Client: An aspartate sits on a strand beside a leucine-bearing loop at this site on a DUF4232 domain-containing protein from Streptomyces. The target sequence is: QSAGTGTGGSGQGAGTSTGGSGQGADTGTGDNSGGKVDICRTDDLEASAVDNTTDKTEGVVTVSFKNSGGDCRIRGFAGVDLKTSLGDTVSVDRNGEQAVSQILKEGETAAFNITFPVNNSGGSGVKLTDIVVTPPNETKHVTLKWPAGTLAVTDGQDSGKLEISPVGKVSDSPAG

The starting minibinder, 63 residues long, is: QVRYNLQEIIYYQQLYDLVRSPAAERIFLEFREYMRRRKLAGGMSKAELRRVKDEFKRRIEAQ

Co-folded model of the target and the binder:
């Protein structure tokens, strides 16, 4: 299951140094003003990844952050690197959706999707082993196991997309 | 360290799929290390990249 998720990096920095984040730094909140909500920090989030692929060609892995701490703010794109079985690090692109700022109360979940090309060939495809994910504006990452299949290997111009969406709060209405 | 995009990773997999011997595997690993070093040093032109890819592919296929 998610055991081992959230394996610690170090520190509790307020700095933002995640490359490709695209969000402006908004740190230093939560001082003695009392009215500001700090960013969500890795050590307060329980991260997990599940395969939500429903399409034959476009795969989806959903990465979720469940807040186990007090109220925190989450906005923008996570930092994401994928690891291959050959030991290489694969970058992802941002999908261009507009980020929305959210307040995550204790027990609430935010998530984003990784979209990837599904391997439907008889070939081996690109095998991924890990997702190295850093919450928006955080510097400390957590490493998750890749829960889905291999990536398509195509020879040509239309190799598909490897993209992420911005982090958004998961609606958990019981009236569903 | 070095981060590759999807197209680069696909090419590595295509090349690895041609490896049929320990000698070919050594050449593949040499290619990966060469490419890693060149990427850290600022990359290479399209023409140079093409020549390097073709050379290593020929060496792998010859094994």
């Amino acid at each position: 299951q998610s055991a081992g998720t959230g394996t610690g990096g170090s520190g509790q920095g307020a700095g933002t140094s995640t490359g490709g984040s695209g969000q402006g730094a908004d740190t230093g909140t939560g001082d003695n003003s009392g009215g500001k909500v700090d960013i969500c920090r890795t050590d307060d989030l329980e991260a997990s990844a599940v395969d939500n692929t429903t399409d034959k060609t476009e795969g989806v892995v959903t990465v979720s952050f469940k807040n186990s701490g007090g109220d925190c703010r989450i906005r923008g794109f996570a930092g994401v690197d994928l690891k291959t079985s050959l030991g290489d690090t694969v970058s992802v692109d941002r999908n261009g959706e507009q980020a929305v700022s959210q307040i995550l109360k204790e027990g609430e979940t935010a998530a984003f999707n990784i979209t990837f090309p599904v391997n439907n060939s008889g070939g081996s495809g690109v095998k991924l082993t890990d997702i190295v994910v850093t919450p928006p504006n955080e510097t400390k990452h957590v490493t998750l196991k890749w829960p889905a299949g291999t990536l398509a290997v195509t020879d040509g111009q239309d190799s598909g997309k490897l993209e992420i969406s911005p982090v958004g709060k998961v609606s958990d209405s019981p009236a569903g | 360290q070095v981060r590759y995009n999807l197209q680069e990773i696909i090419y590595y997999q295509q090349l690895y799929d041609l490896v049929r011997s320990p000698a070919a595997e050594r050449i593949f690993l040499e290619f990966r290390e060469y490419m890693r070093r060149r990427k850290l040093a600022g990359g290479m032109s399209k023409a140079e990249l093409r020549r390097v890819k073709d050379e290593f592919k020929r060496r792998i296929e010859a094994q």

Consultant: Every structure and binding outcome I describe is computed rather than measured. The starting design is our reference until a mutant is predicted to beat it.

Client: The binder's Arg32, on helix 2, forms a salt bridge with that aspartate, the target's Asp88, and touches Leu86, hydrogen bonding to its backbone. Valine in its place: keep or toss?

Consultant: Toss; predicted binding worsens greatly. No reliable bound arrangement emerges, perhaps because valine is short and uncharged.

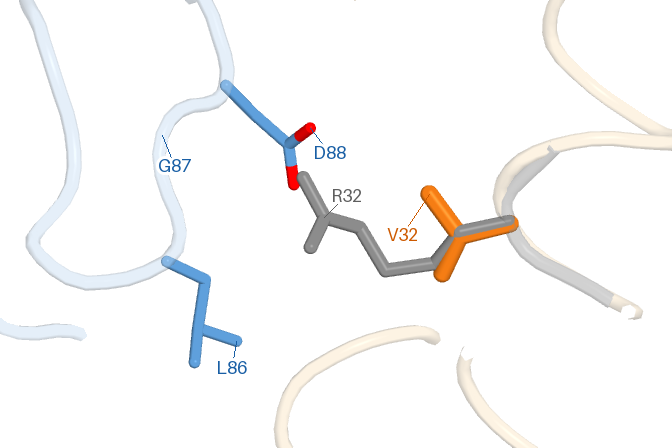
Valine (orange) in place of Arg32 (gray), overlaid on the reference pose near target Leu86 and Asp88 (blue). In every panel, a dashed line is a polar contact in that particular model; the text counts only contacts that most of the models share.

Client: Gln13, on helix 1, rests against the target's Gly125, Val126 and Val153. Does tyrosine there bind more tightly?

Consultant: Yes, more tightly by prediction, and this mutant becomes the reference. Tyrosine gives up Val153 but adds Thr84, Leu86 and a hydrogen bond to Ser85. Its ring probably fills the space between the target's loops better.

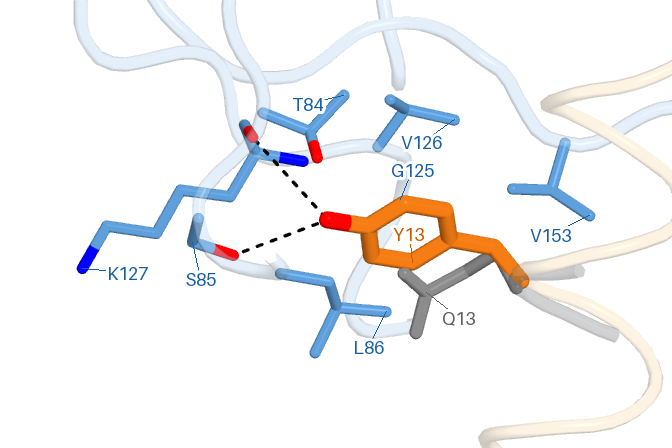
Tyrosine in place of Gln13, with target Thr84, Ser85, Leu86 and Val126.

Client: Arg3, in the binder's opening loop, forms a salt bridge with the target's Asp81 and touches Thr89. Does the binder attach better with proline there?

Consultant: No, it is predicted to attach less well. Proline touches Thr89 and Ser91, but the salt bridge is gone, which likely explains the loss.

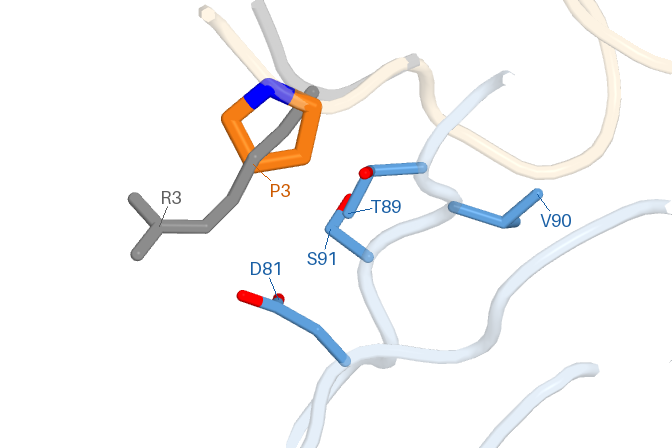
Proline in place of Arg3, with target Asp81, Thr89 and Ser91.

Client: Arg32 holds the target's Asp88 and the Leu86 backbone. Methionine instead: keep or toss?

Consultant: Toss; modelled binding worsens. Methionine finds no lasting contact, though the binder's Ile9 now touches Asp88 and Tyr13 hydrogen bonds to Thr84. Length without charge seems insufficient.

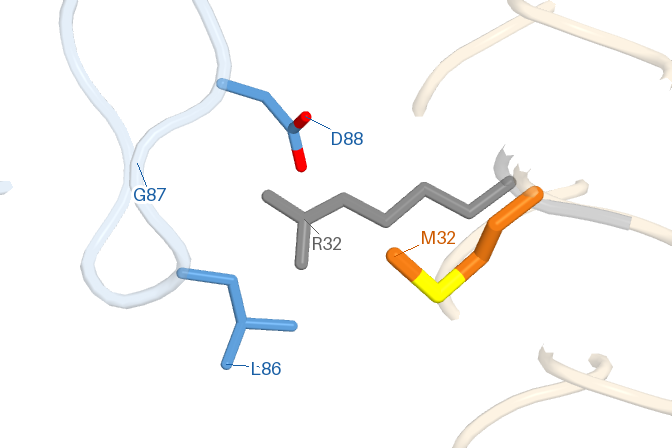
Methionine in place of Arg32, with target Leu86 and Asp88.

Client: Arg50, on helix 3, only grazes the target's Gln157. Is binding tighter with alanine?

Consultant: No, it is expected to be about as tight. Alanine also grazes Gln157. The binder's Gln7 and Tyr11 gain hydrogen bonds to the target's Gly156 backbone, without evident benefit.

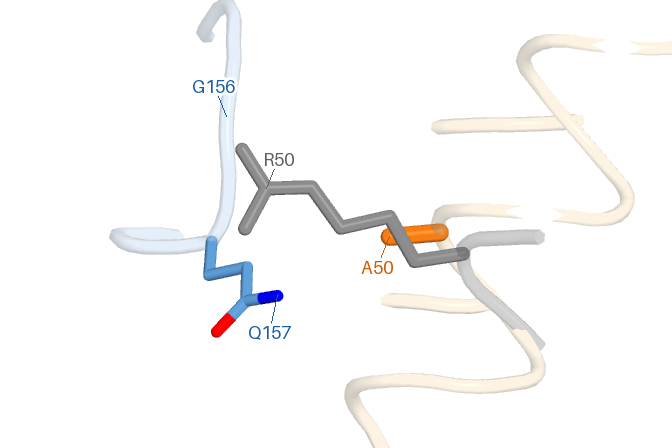
Alanine in place of Arg50, with target Gly156 and Gln157.

Client: With phenylalanine in place of Arg3, the partner of the target's Asp81, does the binder attach better?

Consultant: No, far less well in the prediction. The ring touches Asp81 and Thr89, and the binder's Tyr12 gains a hydrogen bond to Asp88, but neither apparently makes up for the lost charge pair.

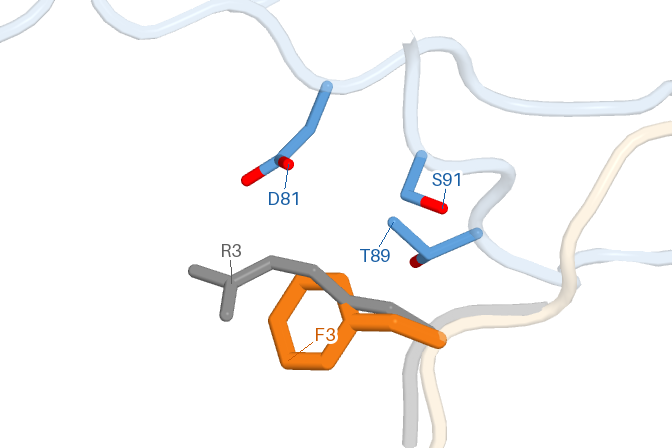
Phenylalanine in place of Arg3, with target Asp81 and Thr89.

Client: Glutamate in place of Arg3, opposite that same Asp81: keep or toss?

Consultant: Toss; computed binding worsens. Glutamate still touches Thr89, but brings a negative charge near Asp81, presumably trading attraction for repulsion.

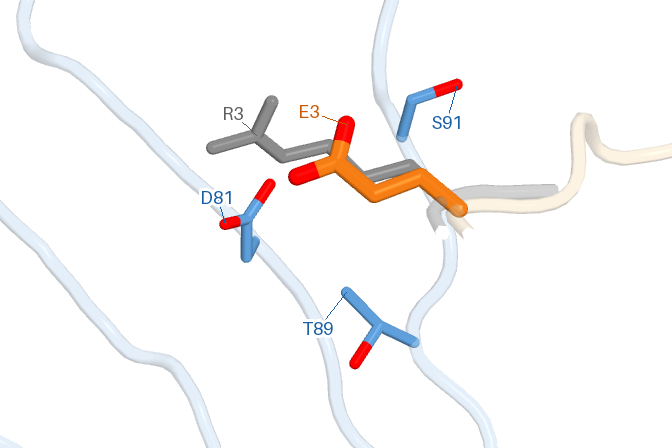
Glutamate in place of Arg3, with target Asp81 and Thr89.

Client: Tyr12, on helix 1, lies against the target's Asp88. Does the isoleucine mutant bind more tightly?

Consultant: Yes, the prediction is tighter, so this is the new reference. Isoleucine itself hardly reaches Leu86 or Asp88, but the binder's Ile9 gains contact with Asp88, and Tyr13 hydrogen bonds to the Ser85 and Leu86 backbone. Removing the bulky ring may let its neighbours settle closer.

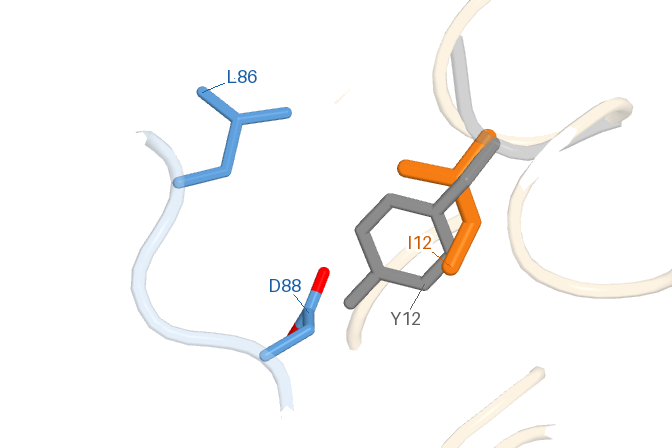
Isoleucine in place of Tyr12, with target Leu86 and Asp88.

Client: Tyr13 now touches the target's Thr84, Leu86 and Val126, and hydrogen bonds to Ser85, Leu86 and Lys127. Does histidine there attach better?

Consultant: No, about as before in the model. Histidine retains Leu86 and Val126 without those hydrogen bonds, suggesting that a ring against these hydrophobic residues matters more.

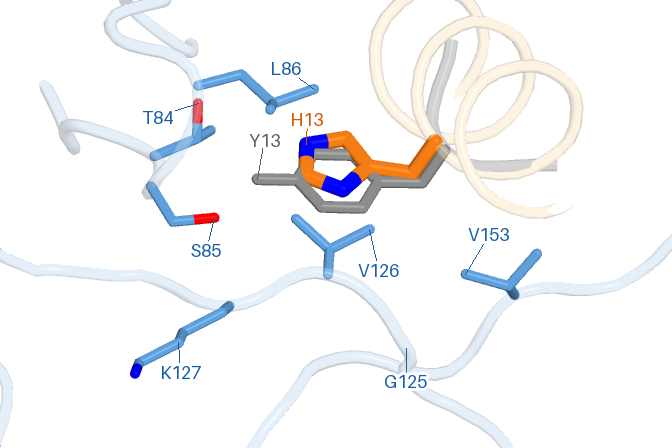
Histidine in place of Tyr13, with target Ser85, Leu86 and Val126.

Client: Tyr4, in the opening loop, touches the target's Asp88 and makes backbone hydrogen bonds with Thr89 and Ser91. Phenylalanine: keep or toss?

Consultant: Either; predicted binding is essentially unaffected, so tyrosine stays. Phenylalanine preserves those contacts, as the bonds need no hydroxyl from this residue.

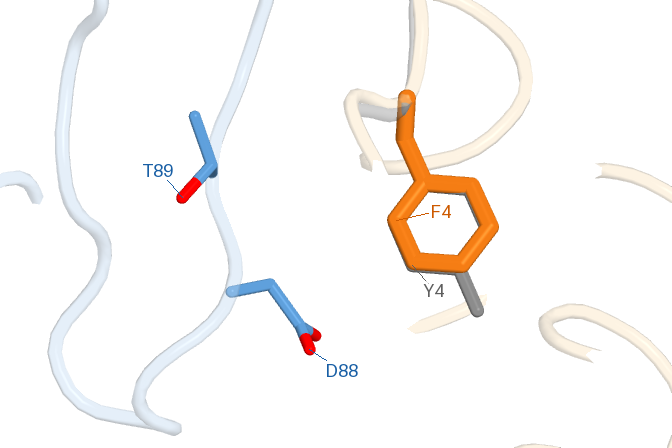
Phenylalanine in place of Tyr4, with target Asp88 and Thr89.

Client: Is binding tighter with lysine in place of Arg32, which pairs with the target's Asp88?

Consultant: No, about as tight by prediction. Lysine maintains the salt bridge, so the positive charge seems to be what counts.

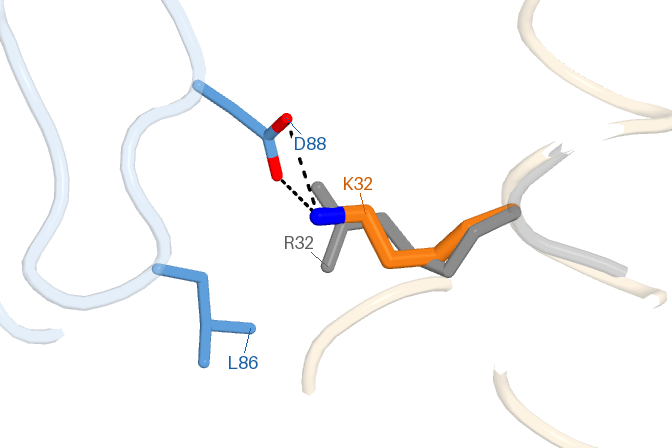
Lysine in place of Arg32, with target Leu86 and Asp88.

Client: And does lysine in place of Arg3, against the target's Asp81 and Thr89, attach better?

Consultant: No, modelled attachment is much as before. Lysine retains the Asp81 salt bridge and the Thr89 contact, so either long, basic side chain appears to serve.

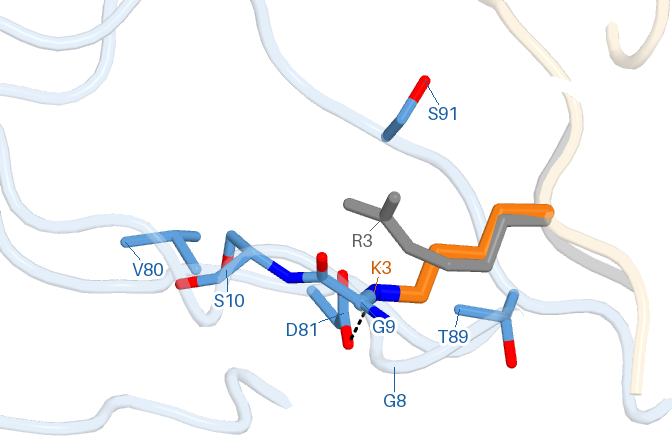
Lysine in place of Arg3, with target Asp81 and Thr89.

Client: Ile9, on helix 1, nestles against the target's Thr84, Asp88, Val90 and Val126. Alanine: keep or toss?

Consultant: Either; expected binding hardly changes, so isoleucine stays. Alanine touches just the valines, while the binder's Tyr13 picks up Gly125. The contacts don't clearly explain why so much less bulk is tolerated.

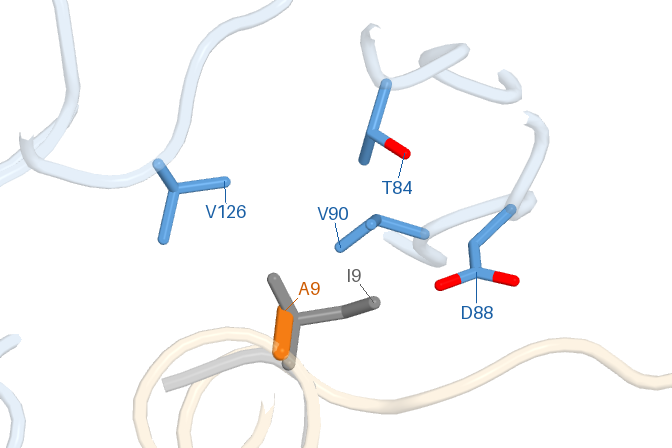
Alanine in place of Ile9, with target Thr84, Asp88, Val90 and Val126.

Client: Gln14, on helix 1, touches the target's Val153 and hydrogen bonds to the Thr154 backbone. Does isoleucine bind more tightly?

Consultant: No, computed binding is similar. Isoleucine loses that bond but touches Val153 and Asp155, while the binder's Asp54 comes near the like-charged Asp155. Gains and losses may cancel.

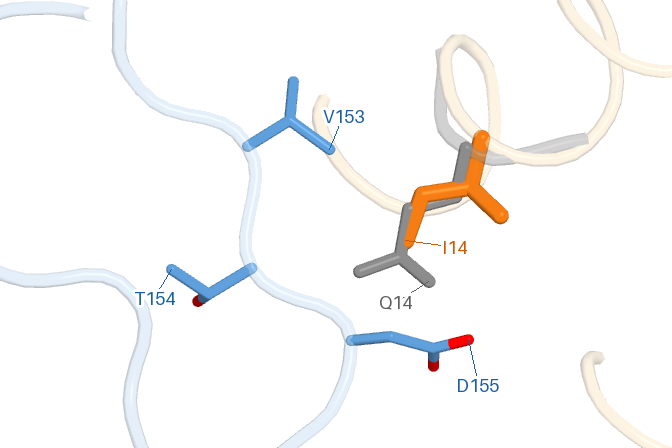
Isoleucine in place of Gln14, with target Val153, Thr154 and Asp155.

Client: Ile12 only brushes the target's Leu86 and Asp88. Does the binder attach better with threonine?

Consultant: No, about as before, the prediction says. Threonine is just as marginal, which fits the idea that losing tyrosine's bulk was what helped.

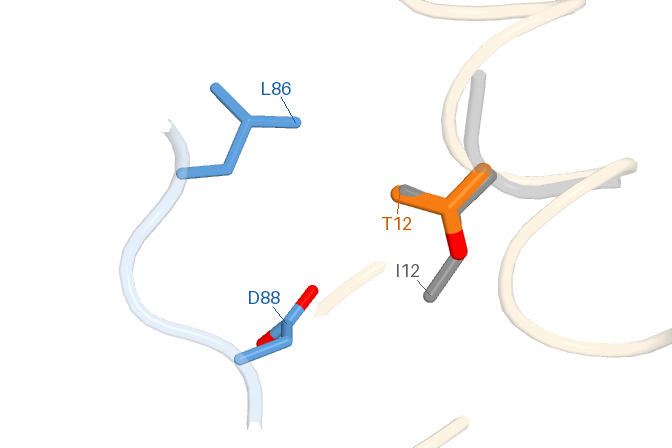
Threonine in place of Ile12, with target Leu86 and Asp88.

Client: Leucine in place of Arg32, the salt bridge partner of the target's Asp88: keep or toss?

Consultant: Toss; predicted binding worsens greatly. Leucine has no stable target contact and, like valine and methionine, lacks the charge that Asp88 seems to require.

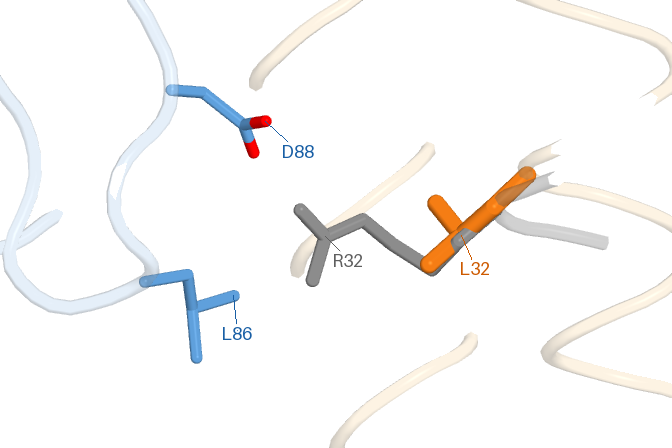
Leucine in place of Arg32, with target Leu86 and Asp88.

Client: Asp17, on helix 1, hydrogen bonds to the target's Ser124. Does the serine mutant bind more tightly?

Consultant: No, about as tightly in the model. Serine scarcely reaches Ser124, so that bond probably contributes little.

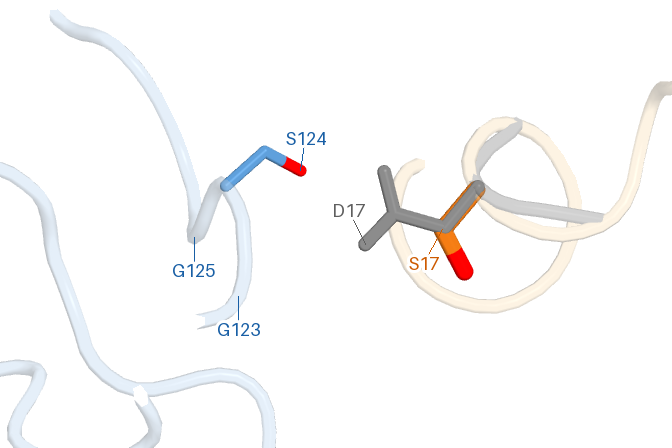
Serine in place of Asp17, with target Ser124.

Client: Arg50 skims the target's Gln157. Does serine there attach better?

Consultant: No, predicted attachment is about the same. Serine skims Gln157 too, and the binder's Lys53 loses its salt bridge to the target's Asp155 at no apparent cost, suggesting this edge is peripheral.

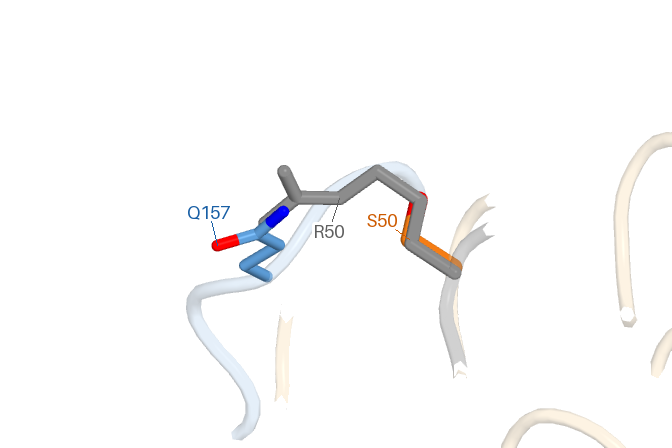
Serine in place of Arg50, with target Gln157.

Client: Which design comes out best overall?

Consultant: The one with tyrosine in place of Gln13 and isoleucine in place of Tyr12. It is predicted to bind far better than the start, with a confidently modelled interface. Its sequence is: QVRYNLQEIIYIYQLYDLVRSPAAERIFLEFREYMRRRKLAGGMSKAELRRVKDEFKRRIEAQ

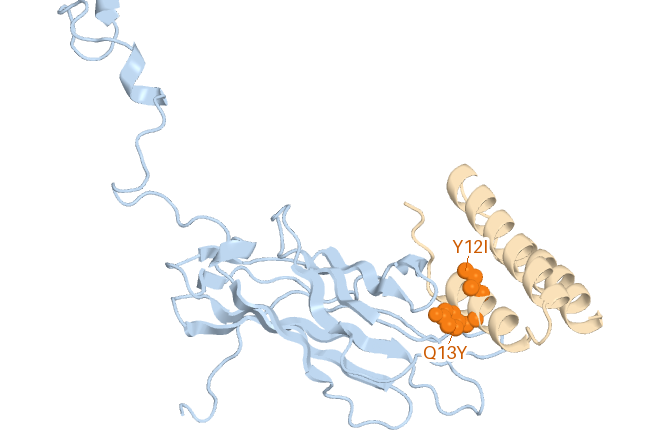
The final complex, with the target pale blue, the binder pale orange and the substituted side chains at positions 12 and 13 as orange spheres.

Client: What does this target want from a binder?

Consultant: The predictions favor arginine or lysine at binder positions 3 and 32, facing the target's Asp81 and Asp88. They favor a ring at 13, tyrosine or histidine, against Leu86 and Val126, and a modest side chain at 12, isoleucine or threonine. Position 4 pairs its backbone with the target's Thr89 and Ser91, and accepts tyrosine or phenylalanine.

The binder's Leu6, Ile10 and Tyr16 add hydrophobic contact with the target's Leu162, Val153 and Leu86 respectively, though their importance is untested. Positions 9, 14, 17 and 50 tolerate the substitutions tried. The predictions argue against tyrosine's bulk at 12, a negative charge at 3 and, above all, losing the positive charge at 3 or 32.